User: The target is a glutathione S-transferase domain-containing protein from Bacillota, possibly just one domain of it, and the binder is an antibody Fv. How does the starting design sit?

Target: MTKLELFYKDVCPYCQKVFRFIDKYNLRDKITFTNISSNPADKDRLIEVGGSVQVPCLFIDDKPMYESSDIIEYLKNNLVK

Starting design: VH: QVQLVQSGAEVKKPGSSVKVSCKASGYDFLLFFIHWVRQAPGQGLEWMGWIDPENGSTQYNEKFKGRVTITADKSTSTAYMELSSLRSEDTAVYYCARLYRNRFYWGQGTTVTVSS VL: DIQMTQSPSSLSASVGDRVTITCKASQNIYNFLAWYQQKPGKAPKSLISSASTLTSGVPSRFSGSGSGTDFTLTISSLQPEDFATYFCQQTYSGAITFGQGTKVEIK

Backbone model:
Amino acid sequence: MTKLELFYKDVCPYCQKVFRFIDKYNLRDKITFTNISSNPADKDRLIEVGGSVQVPCLFIDDKPMYESSDIIEYLKNNLVK
Amino acid sequence: QVQLVQSGAEVKKPGSSVKVSCKASGYDFLLFFIHWVRQAPGQGLEWMGWIDPENGSTQYNEKFKGRVTITADKSTSTAYMELSSLRSEDTAVYYCARLYRNRFYWGQGTTVTVSS
Amino acid sequence: DIQMTQSPSSLSASVGDRVTITCKASQNIYNFLAWYQQKPGKAPKSLISSASTLTSGVPSRFSGSGSGTDFTLTISSLQPEDFATYFCQQTYSGAITFGQGTKVEIK
């Protein structure tokens, strides 16, 4: 089963764009949400494993995907059939 | 081919308004913000604001708040920037751009000249 | 707002010279910095994104370095076509800001 973890922060318009897509297609149960604003350890993990502090970032089986547009296309093609 | 194609040059009188269009093609218009930037003759680049075409949300540079309105038309994949109460110092080239992978992809620019 | 300060504001150099332009951010922007070249009457052309990633089709004499607050654009051997204005852009904040620009003139 593909493991999906979405990193985000407070006050993030690009993150909200991904959230709206997730809500539109009822994908919440398939994705873990990790707020880097509230936990420094999660921010550190995003940087160390992902390679960038940029959010939104979707970890797909621990591999980073940045850019809200790419993330939305991935979710559309793989979870919304 | 990803493209942002802007409307043609405009000559306006002080106190009037201008509306510049930016037609997007070659990508999913709803997935990307559109930014607007201007450049007065011989001057640097000045960010005006952005719009999310998907839901119409915007952020404006405080300098232009109250005079600038950015809109988008999903059916034509076109963004618009309207600047009201024009002054001579609004004479500039106006650019639209989309942000992807930490840089702008620019439209060709639209010259707006404000003169009596 | 994140202030971007470029230096110098202008410079004159000869063909073949190494040219260095610096950009300083008022706060940590990590590597979220882009460099553009602009010739009179033209839209800006992307040279570098993410501080050091060369845009496709840009000559290898252009390079970018730095992170955090201090960034550098280098032209290793200036060519006649490099006469232009160069500017940096931070992309860390949604409220985009630009450096003031550096005009490079060929002697």
């Amino acid at each position: 089963m593909t493991k999906l973890e979405l990193f985000y922060k407070d006050v993030c318009p690009y993150c909200q764009k991904v959230f709206r897509f997730i809500d539109k297609y009822n994908l919440r149960d398939k994705i873990t949400f990790t707020n880097i604003s509230s936990n420094p350890a999660d921010k550190d993990r995003l940087i160390e494993v992902g390679g960038s502090v940029q959010v939104p970032c979707l970890f797909i089986d621990d591999k980073p995907m940045y850019e809200s547009s790419d993330i939305i296309e991935y979710l559309k093609n793989n979870l919304v059939k | 081919q990803v493209q942002l194609v802007q409307s043609g040059a405009e000559v306006k009188k002080p106190g009037s308004s201008v509306k510049v269009s930016c037609k997007a093609s070659g990508y999913d218009f709803l997935l990307f913000f559109i930014h607007w930037v201007r450049q007065a003759p011989g001057q640097g680049l000045e960010w005006m604001g952005w719009i999310d075409p998907e839901n119409g949300s915007t952020q404006y540079n405080e300098k232009f708040k109250g005079r600038v309105t950015i809109t988008a038309d999903k059916s034509t994949s076109t963004a618009y920037m309207e600047l009201s109460s024009l002054r001579s110092e609004d004479t500039a080239v106006y650019y639209c751009a989309r942000l992807y992978r930490n840089r702008f992809y620019w439209g060709q620019g639209t010259t707006v000249t404000v003169s009596s | 707002d994140i202030q971007m300060t470029q230096s110098p504001s202008s410079l004159s150099a000869s063909v073949g010279d190494r040219v260095t332009i610096t950009c300083k951010a008022s706060q940590n922007i990590y590597n979220f910095l882009a460099w553009y070249q602009q010739k009179p009457g033209k839209a800006p052309k992307s040279l570098i994104s993410s501080a050091s990633t060369l845009t496709s089709g840009v000559p290898s004499r252009f390079s970018g370095s730095g992170s955090g607050t201090d960034f550098t654009l280098t032209i290793s051997s200036l060519q006649p076509e490099d006469f232009a204005t160069y500017f940096c852009q931070q992309t860390y904040s949604g409220a985009i800001t630009f450096g003031q620009g550096t005009k490079v003139e060929i002697k």

Model: These structures and outcomes are all model predictions, with no experiment behind them. Numbering is sequential along each chain; H: and L: mark the antibody's heavy and light chains, and target residues have no prefix.

H:F33 and H:W50 rest against P13, with H:F33 also reaching Y14. H:D52 and H:E54 form salt bridges with K17 and R20. H:L31 lies across the helical residues S69, I72 and E73, while H:Y100 and H:R101 meet the acidic E67 and D70. L:Y30 and L:F32 cover the target loop at V53.

User: What happens with H:F33L in CDR-H1 and H:R101D in CDR-H3?

Model: This variant scores far below the start and has no reliable pose. It removes the ring against P13 and Y14 and replaces D70's salt-bridge partner with a like charge. Either could hurt.

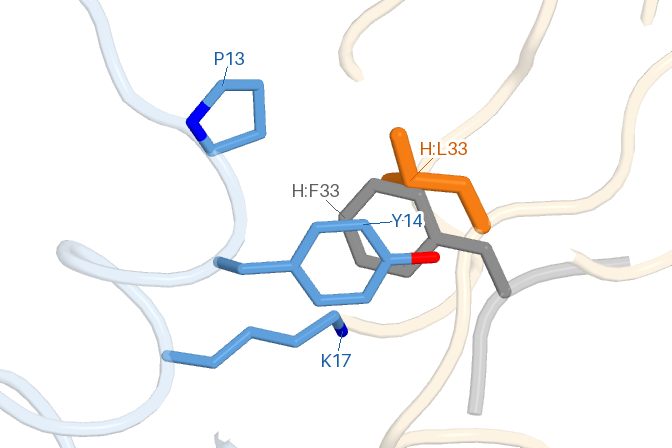
H:F33L near P13, Y14 and K17, with the old side chain gray, the new one orange and target residues blue. Only one of the repeated predictions is pictured each time, with dashes for its possible hydrogen bonds; the text counts only contacts that most of the models share.

User: And H:L31M, H:D52F and, in CDR-L3, L:Y92L?

Model: It lands far below the start, without a dependable pose. Phenylalanine cannot keep the salt bridges from H:D52 in CDR-H2 to K17 and R20, though the other swaps may contribute.

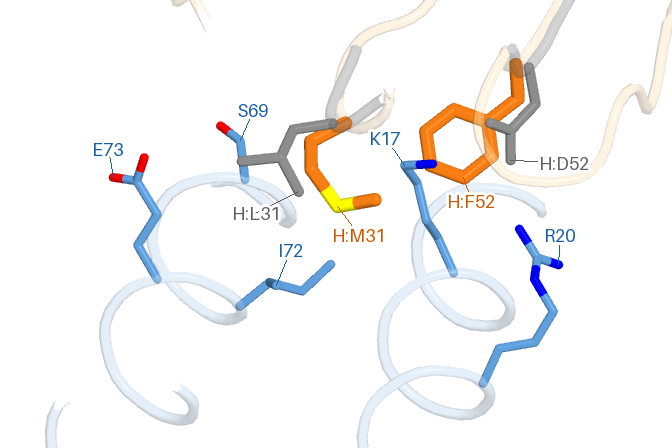
H:L31M and H:D52F laid onto the earlier pose, near K17, R20, S69, I72 and E73.

User: What about H:F33L with H:D52E?

Model: The pair scores far below the start. Glutamate keeps the charge but adds length, and leucine again removes the ring. With the pose uncertain, contacts cannot explain the drop.

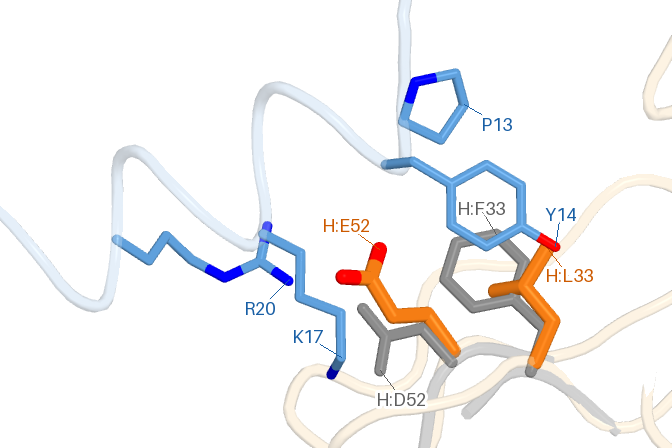
H:D52E and H:F33L laid onto the earlier pose, near P13, Y14, K17 and R20.

User: How do H:N55V, H:R101K and L:S52T fare?

Model: They score above the start, and all three carry forward as the running best. In CDR-H2, H:V55 settles against R20, which asparagine only grazed; valine may suit arginine's hydrocarbon stem. H:K101 gives up the D70 salt bridge but stays against E67 and adds a backbone hydrogen bond there. Position L:52, in CDR-L2, makes no lasting contact either way. No single swap can take the credit.

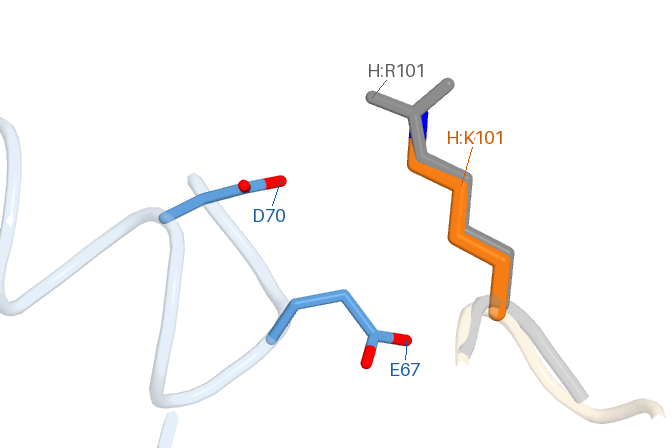
H:R101K beside E67 and D70.

User: What do H:F32P and H:F33I do?

Model: They score far below the running best. Proline loses phenylalanine's contact with S69 and only brushes K17. Isoleucine keeps P13 and Y14 but loses K17, which H:F33 now reaches. A new backbone hydrogen bond from H:L31 to K17 does not compensate.

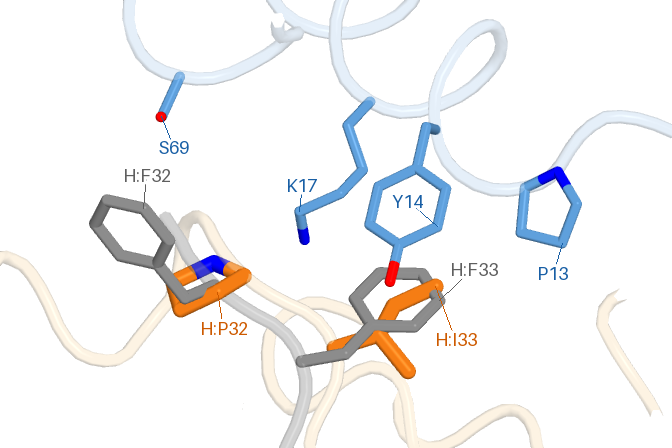
H:F33I and H:F32P near P13, Y14, K17 and S69.

User: And H:W50M, H:D52E and L:Y92W?

Model: This set falls far below the running best. L:W92 sits more fully against V53 and H:E52 keeps both salt bridges, but methionine loses tryptophan's contact with P13, and H:E54 loses its bridge to R20. A broad ring may suit the proline better.

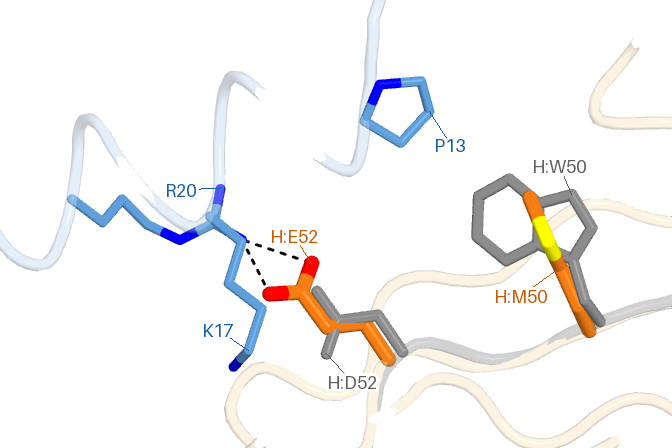
H:D52E and H:W50M near P13, K17 and R20.

User: What about H:F33Y alone?

Model: It scores far below the running best. Tyrosine still meets P13, Y14 and K17, but H:W50 comes away from P13 and H:D52 no longer nestles against K17. The added hydroxyl seems to disturb a tightly fitted group.

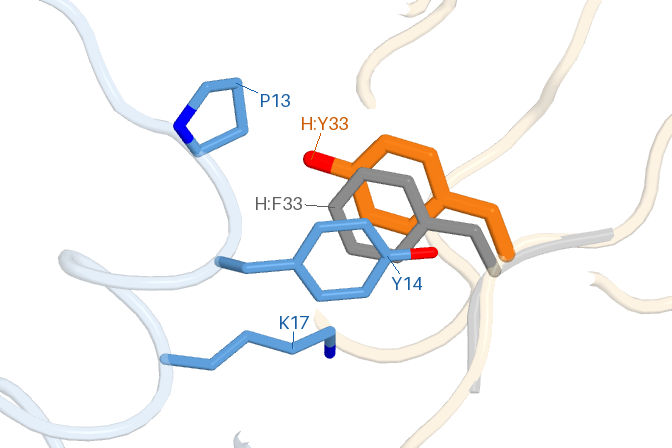
H:F33Y beside P13, Y14 and K17.

User: And H:K101N?

Model: That scores below the running best. The backbone hydrogen bond to E67 survives, but the close side-chain contact goes. Lysine's length, and perhaps its positive charge, probably suit this acidic patch better.

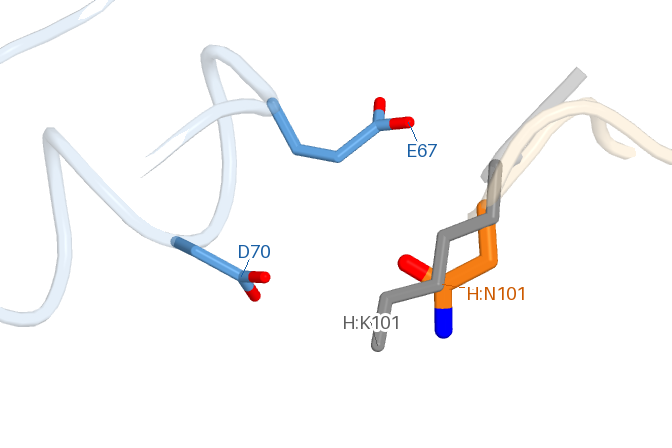
H:K101N beside E67 and D70.

User: What comes of L:N31D in CDR-L1 and L:G94F in CDR-L3?

Model: The variant scores above the running best and replaces it, keeping both swaps. Neither old residue had a lasting contact, nor does L:D31, but L:F94 now lies against C12, P13 and Y14. That added nonpolar contact is the likelier cause, though it is not isolated.

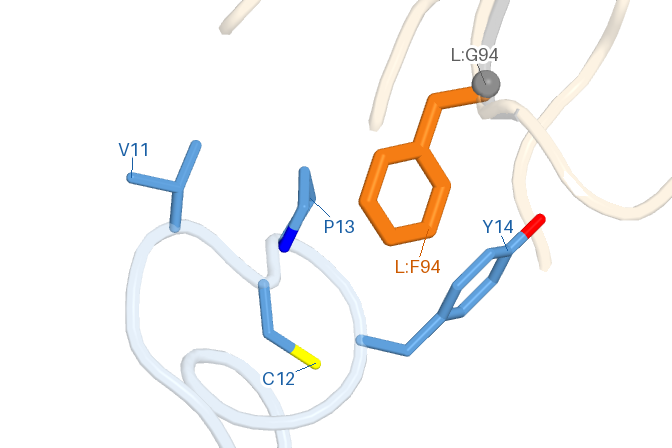
L:G94F near V11, C12, P13 and Y14.

User: How about H:F33W, H:V55G and L:Y30D?

Model: They come in far below the running best, with no trustworthy pose. Tryptophan may crowd P13 and Y14, glycine removes the side chain against R20, and aspartate puts a charge where a ring met nonpolar V53.

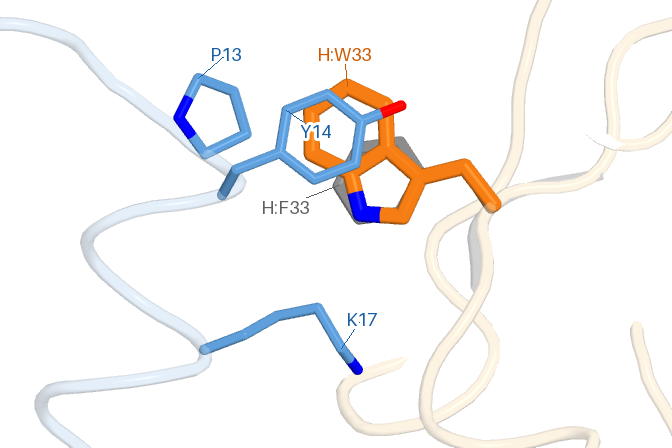
H:F33W laid onto the earlier pose, near P13, Y14 and K17.

User: And H:V55L, H:L99T and H:Y100L?

Model: These score far below the running best, and the pose is unresolved. Leucine cannot make H:Y100's side-chain hydrogen bond to D70. The other swaps alter the contact with R20 and a faint one with Y14, so the cause is unclear.

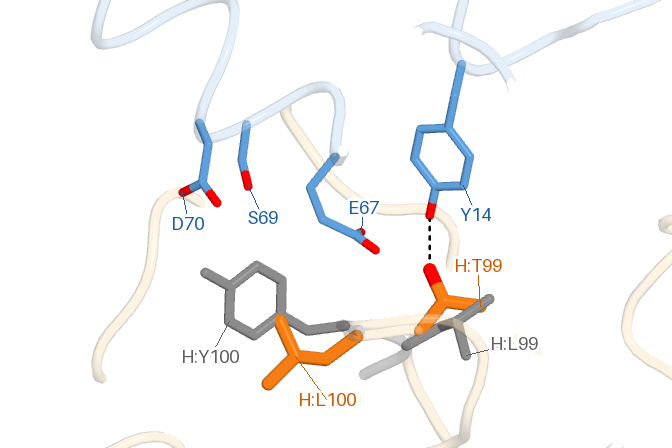
H:Y100L and H:L99T near Y14, E67, S69 and D70.

User: What of H:L31S, H:N102K and L:Y30F?

Model: The result is far below the running best. Serine only skims K17 and S69, where leucine spanned S69, I72 and E73. In CDR-H3, lysine loses H:N102's hydrogen bond to Q54. L:F30 keeps V53, so the heavy-chain losses look more relevant.

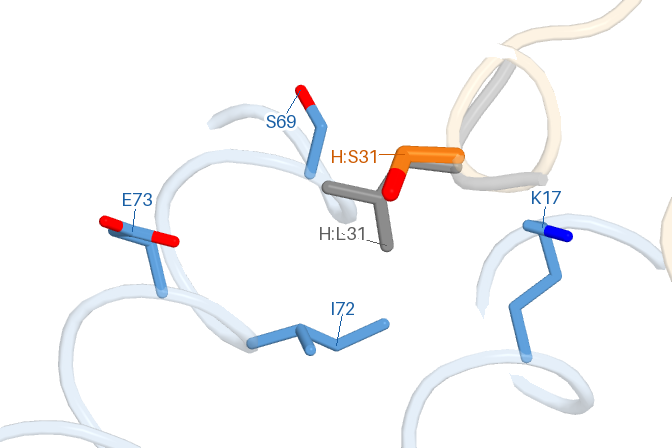
H:L31S near K17, S69, I72 and E73.

User: And H:D52E with L:Y30M?

Model: This scores far below the running best, with no settled pose. The longer acid may fit K17 and R20 poorly, but the ring against V53 is also gone.

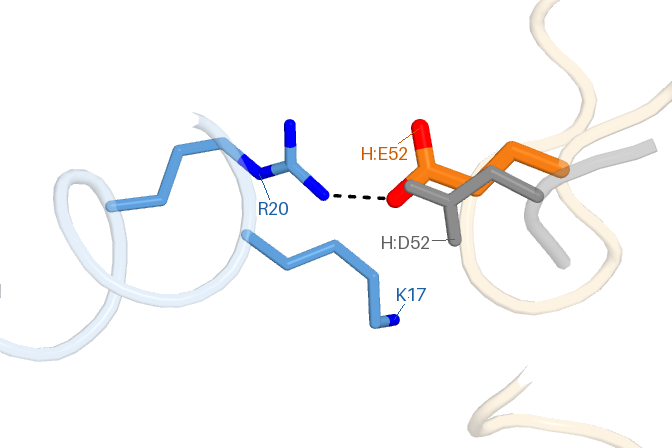
H:D52E beside K17 and R20.

User: What does H:L31Q do alone?

Model: It drops far below the running best. Glutamine keeps I72 but loses S69 and E73, suggesting that leucine's branched, nonpolar shape fits this helix surface better.

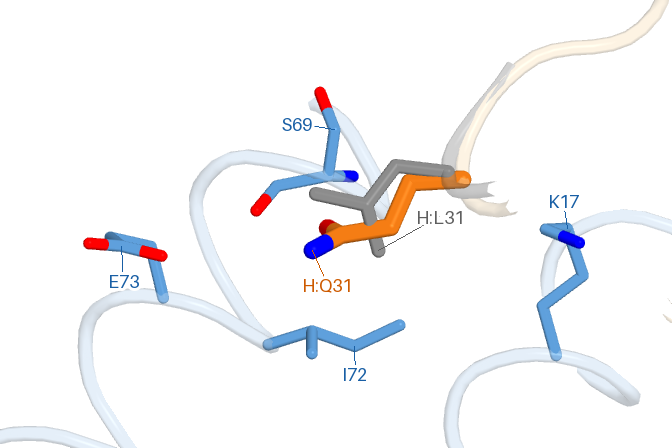
H:L31Q near K17, S69, I72 and E73.

User: And H:L31K with H:L99M?

Model: The pair scores far below the running best. Lysine keeps S69 and makes a salt bridge with E73 but leaves I72, while H:M99 grazes Y14 as leucine did. The charge pair apparently cannot replace leucine's fit.

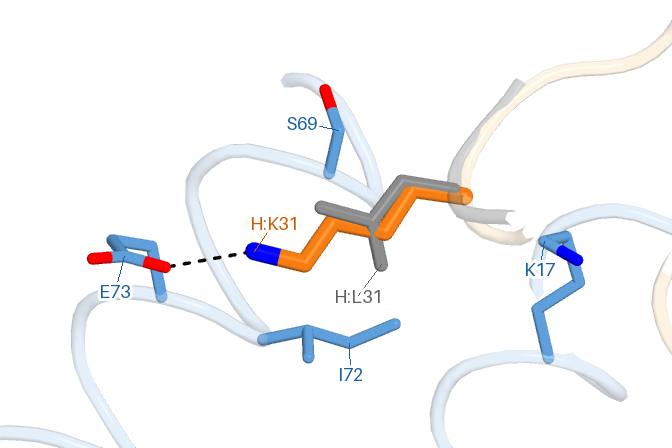
H:L31K near K17, S69, I72 and E73.

User: What about L:F32L in CDR-L1?

Model: It scores above the running best and is carried forward. Leucine only brushes S52, V53 and Q54, where phenylalanine pressed against the latter two. However, L:Y30 gains contact with I47, L:Y92 with V53, and L:F94 with K9. The smaller side chain may let its neighbors settle closer.

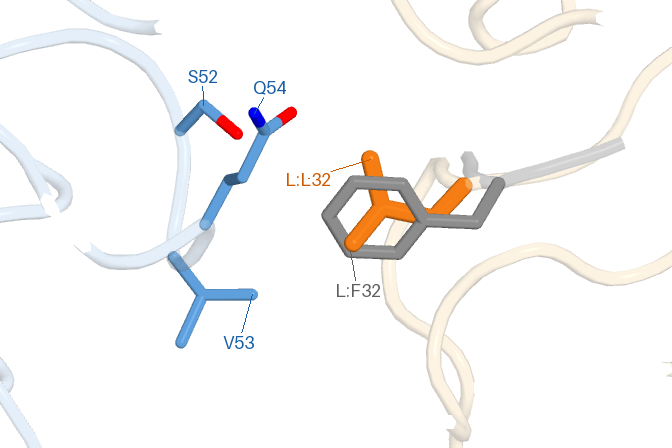
L:F32L beside S52, V53 and Q54.

User: How do H:L31V, H:K101W and L:L32P fare?

Model: They score far below the running best. Valine keeps S69 but loses I72 and E73. Tryptophan holds E67 and adds Y66, proline meets Q54, and L:D31 gains hydrogen bonds to S52 and the V53 backbone. These gains may not offset the lost helix contacts.

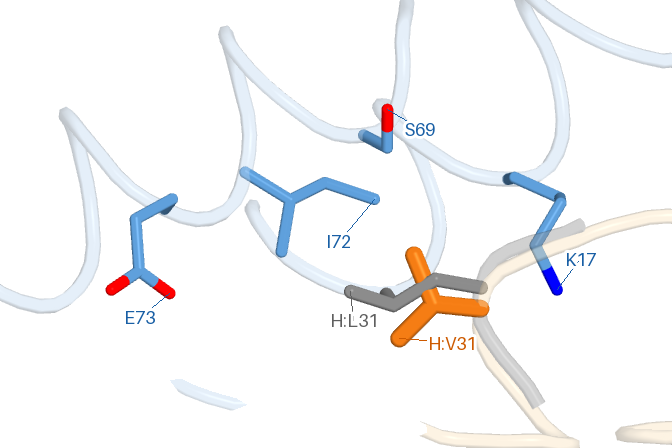
H:L31V near K17, S69, I72 and E73.

User: And H:L31H with L:Y92L?

Model: This variant scores below the running best. Histidine retains only S69 of leucine's partners, and L:L92 just skims K9 and V53, where tyrosine rested against V53. Both changes plausibly cost something.

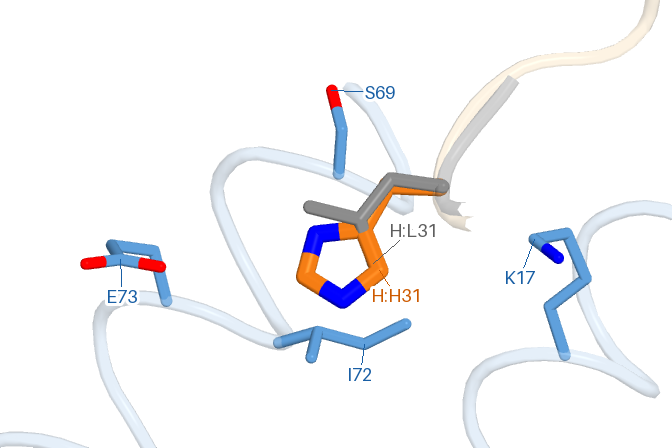
H:L31H near K17, S69, I72 and E73.

User: Which design is best overall?

Model: The one combining H:N55V, H:R101K, L:N31D, L:F32L, L:S52T and L:G94F. It scores far above the start, and its interface is predicted with confidence.

Final design: VH: QVQLVQSGAEVKKPGSSVKVSCKASGYDFLLFFIHWVRQAPGQGLEWMGWIDPEVGSTQYNEKFKGRVTITADKSTSTAYMELSSLRSEDTAVYYCARLYKNRFYWGQGTTVTVSS VL: DIQMTQSPSSLSASVGDRVTITCKASQNIYDLLAWYQQKPGKAPKSLISSATTLTSGVPSRFSGSGSGTDFTLTISSLQPEDFATYFCQQTYSFAITFGQGTKVEIK

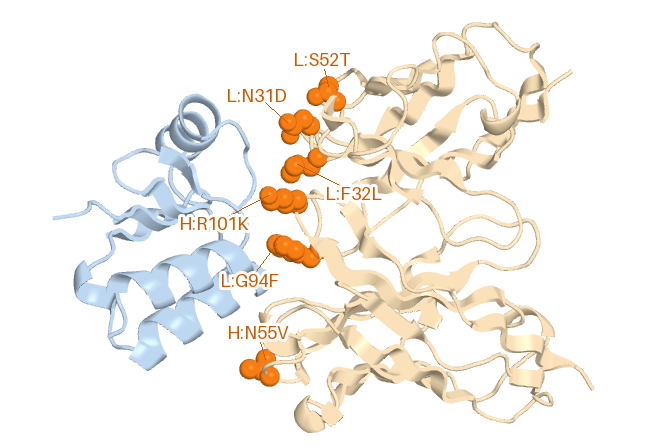
The whole final complex, with the target pale blue, the binder pale orange and side chains that differ from the start as orange spheres.

User: What does this target want from a binder?

Model: The predictions favor rings around P13 and Y14, from H:F33, H:W50 and L:F94, and leucine at H:31 across S69, I72 and E73. The basic K17 and R20 suit the acids H:D52 and H:E54, with H:V55 alongside. The acidic E67 and D70 suit H:Y100 and H:K101, and Q54 takes a hydrogen bond from H:N102. Around V53, the favored arrangement is tyrosines at L:30 and L:92 with the smaller leucine at L:32.

They disfavor a hydroxyl on H:F33, glutamine at H:31 and asparagine at H:101, each shown by a single swap. Every other variant that changes H:L31, H:F33 or H:D52 also scores lower, though always with accompanying swaps. Avoid trading a close fit at those positions for a new charge pair or extra contacts elsewhere.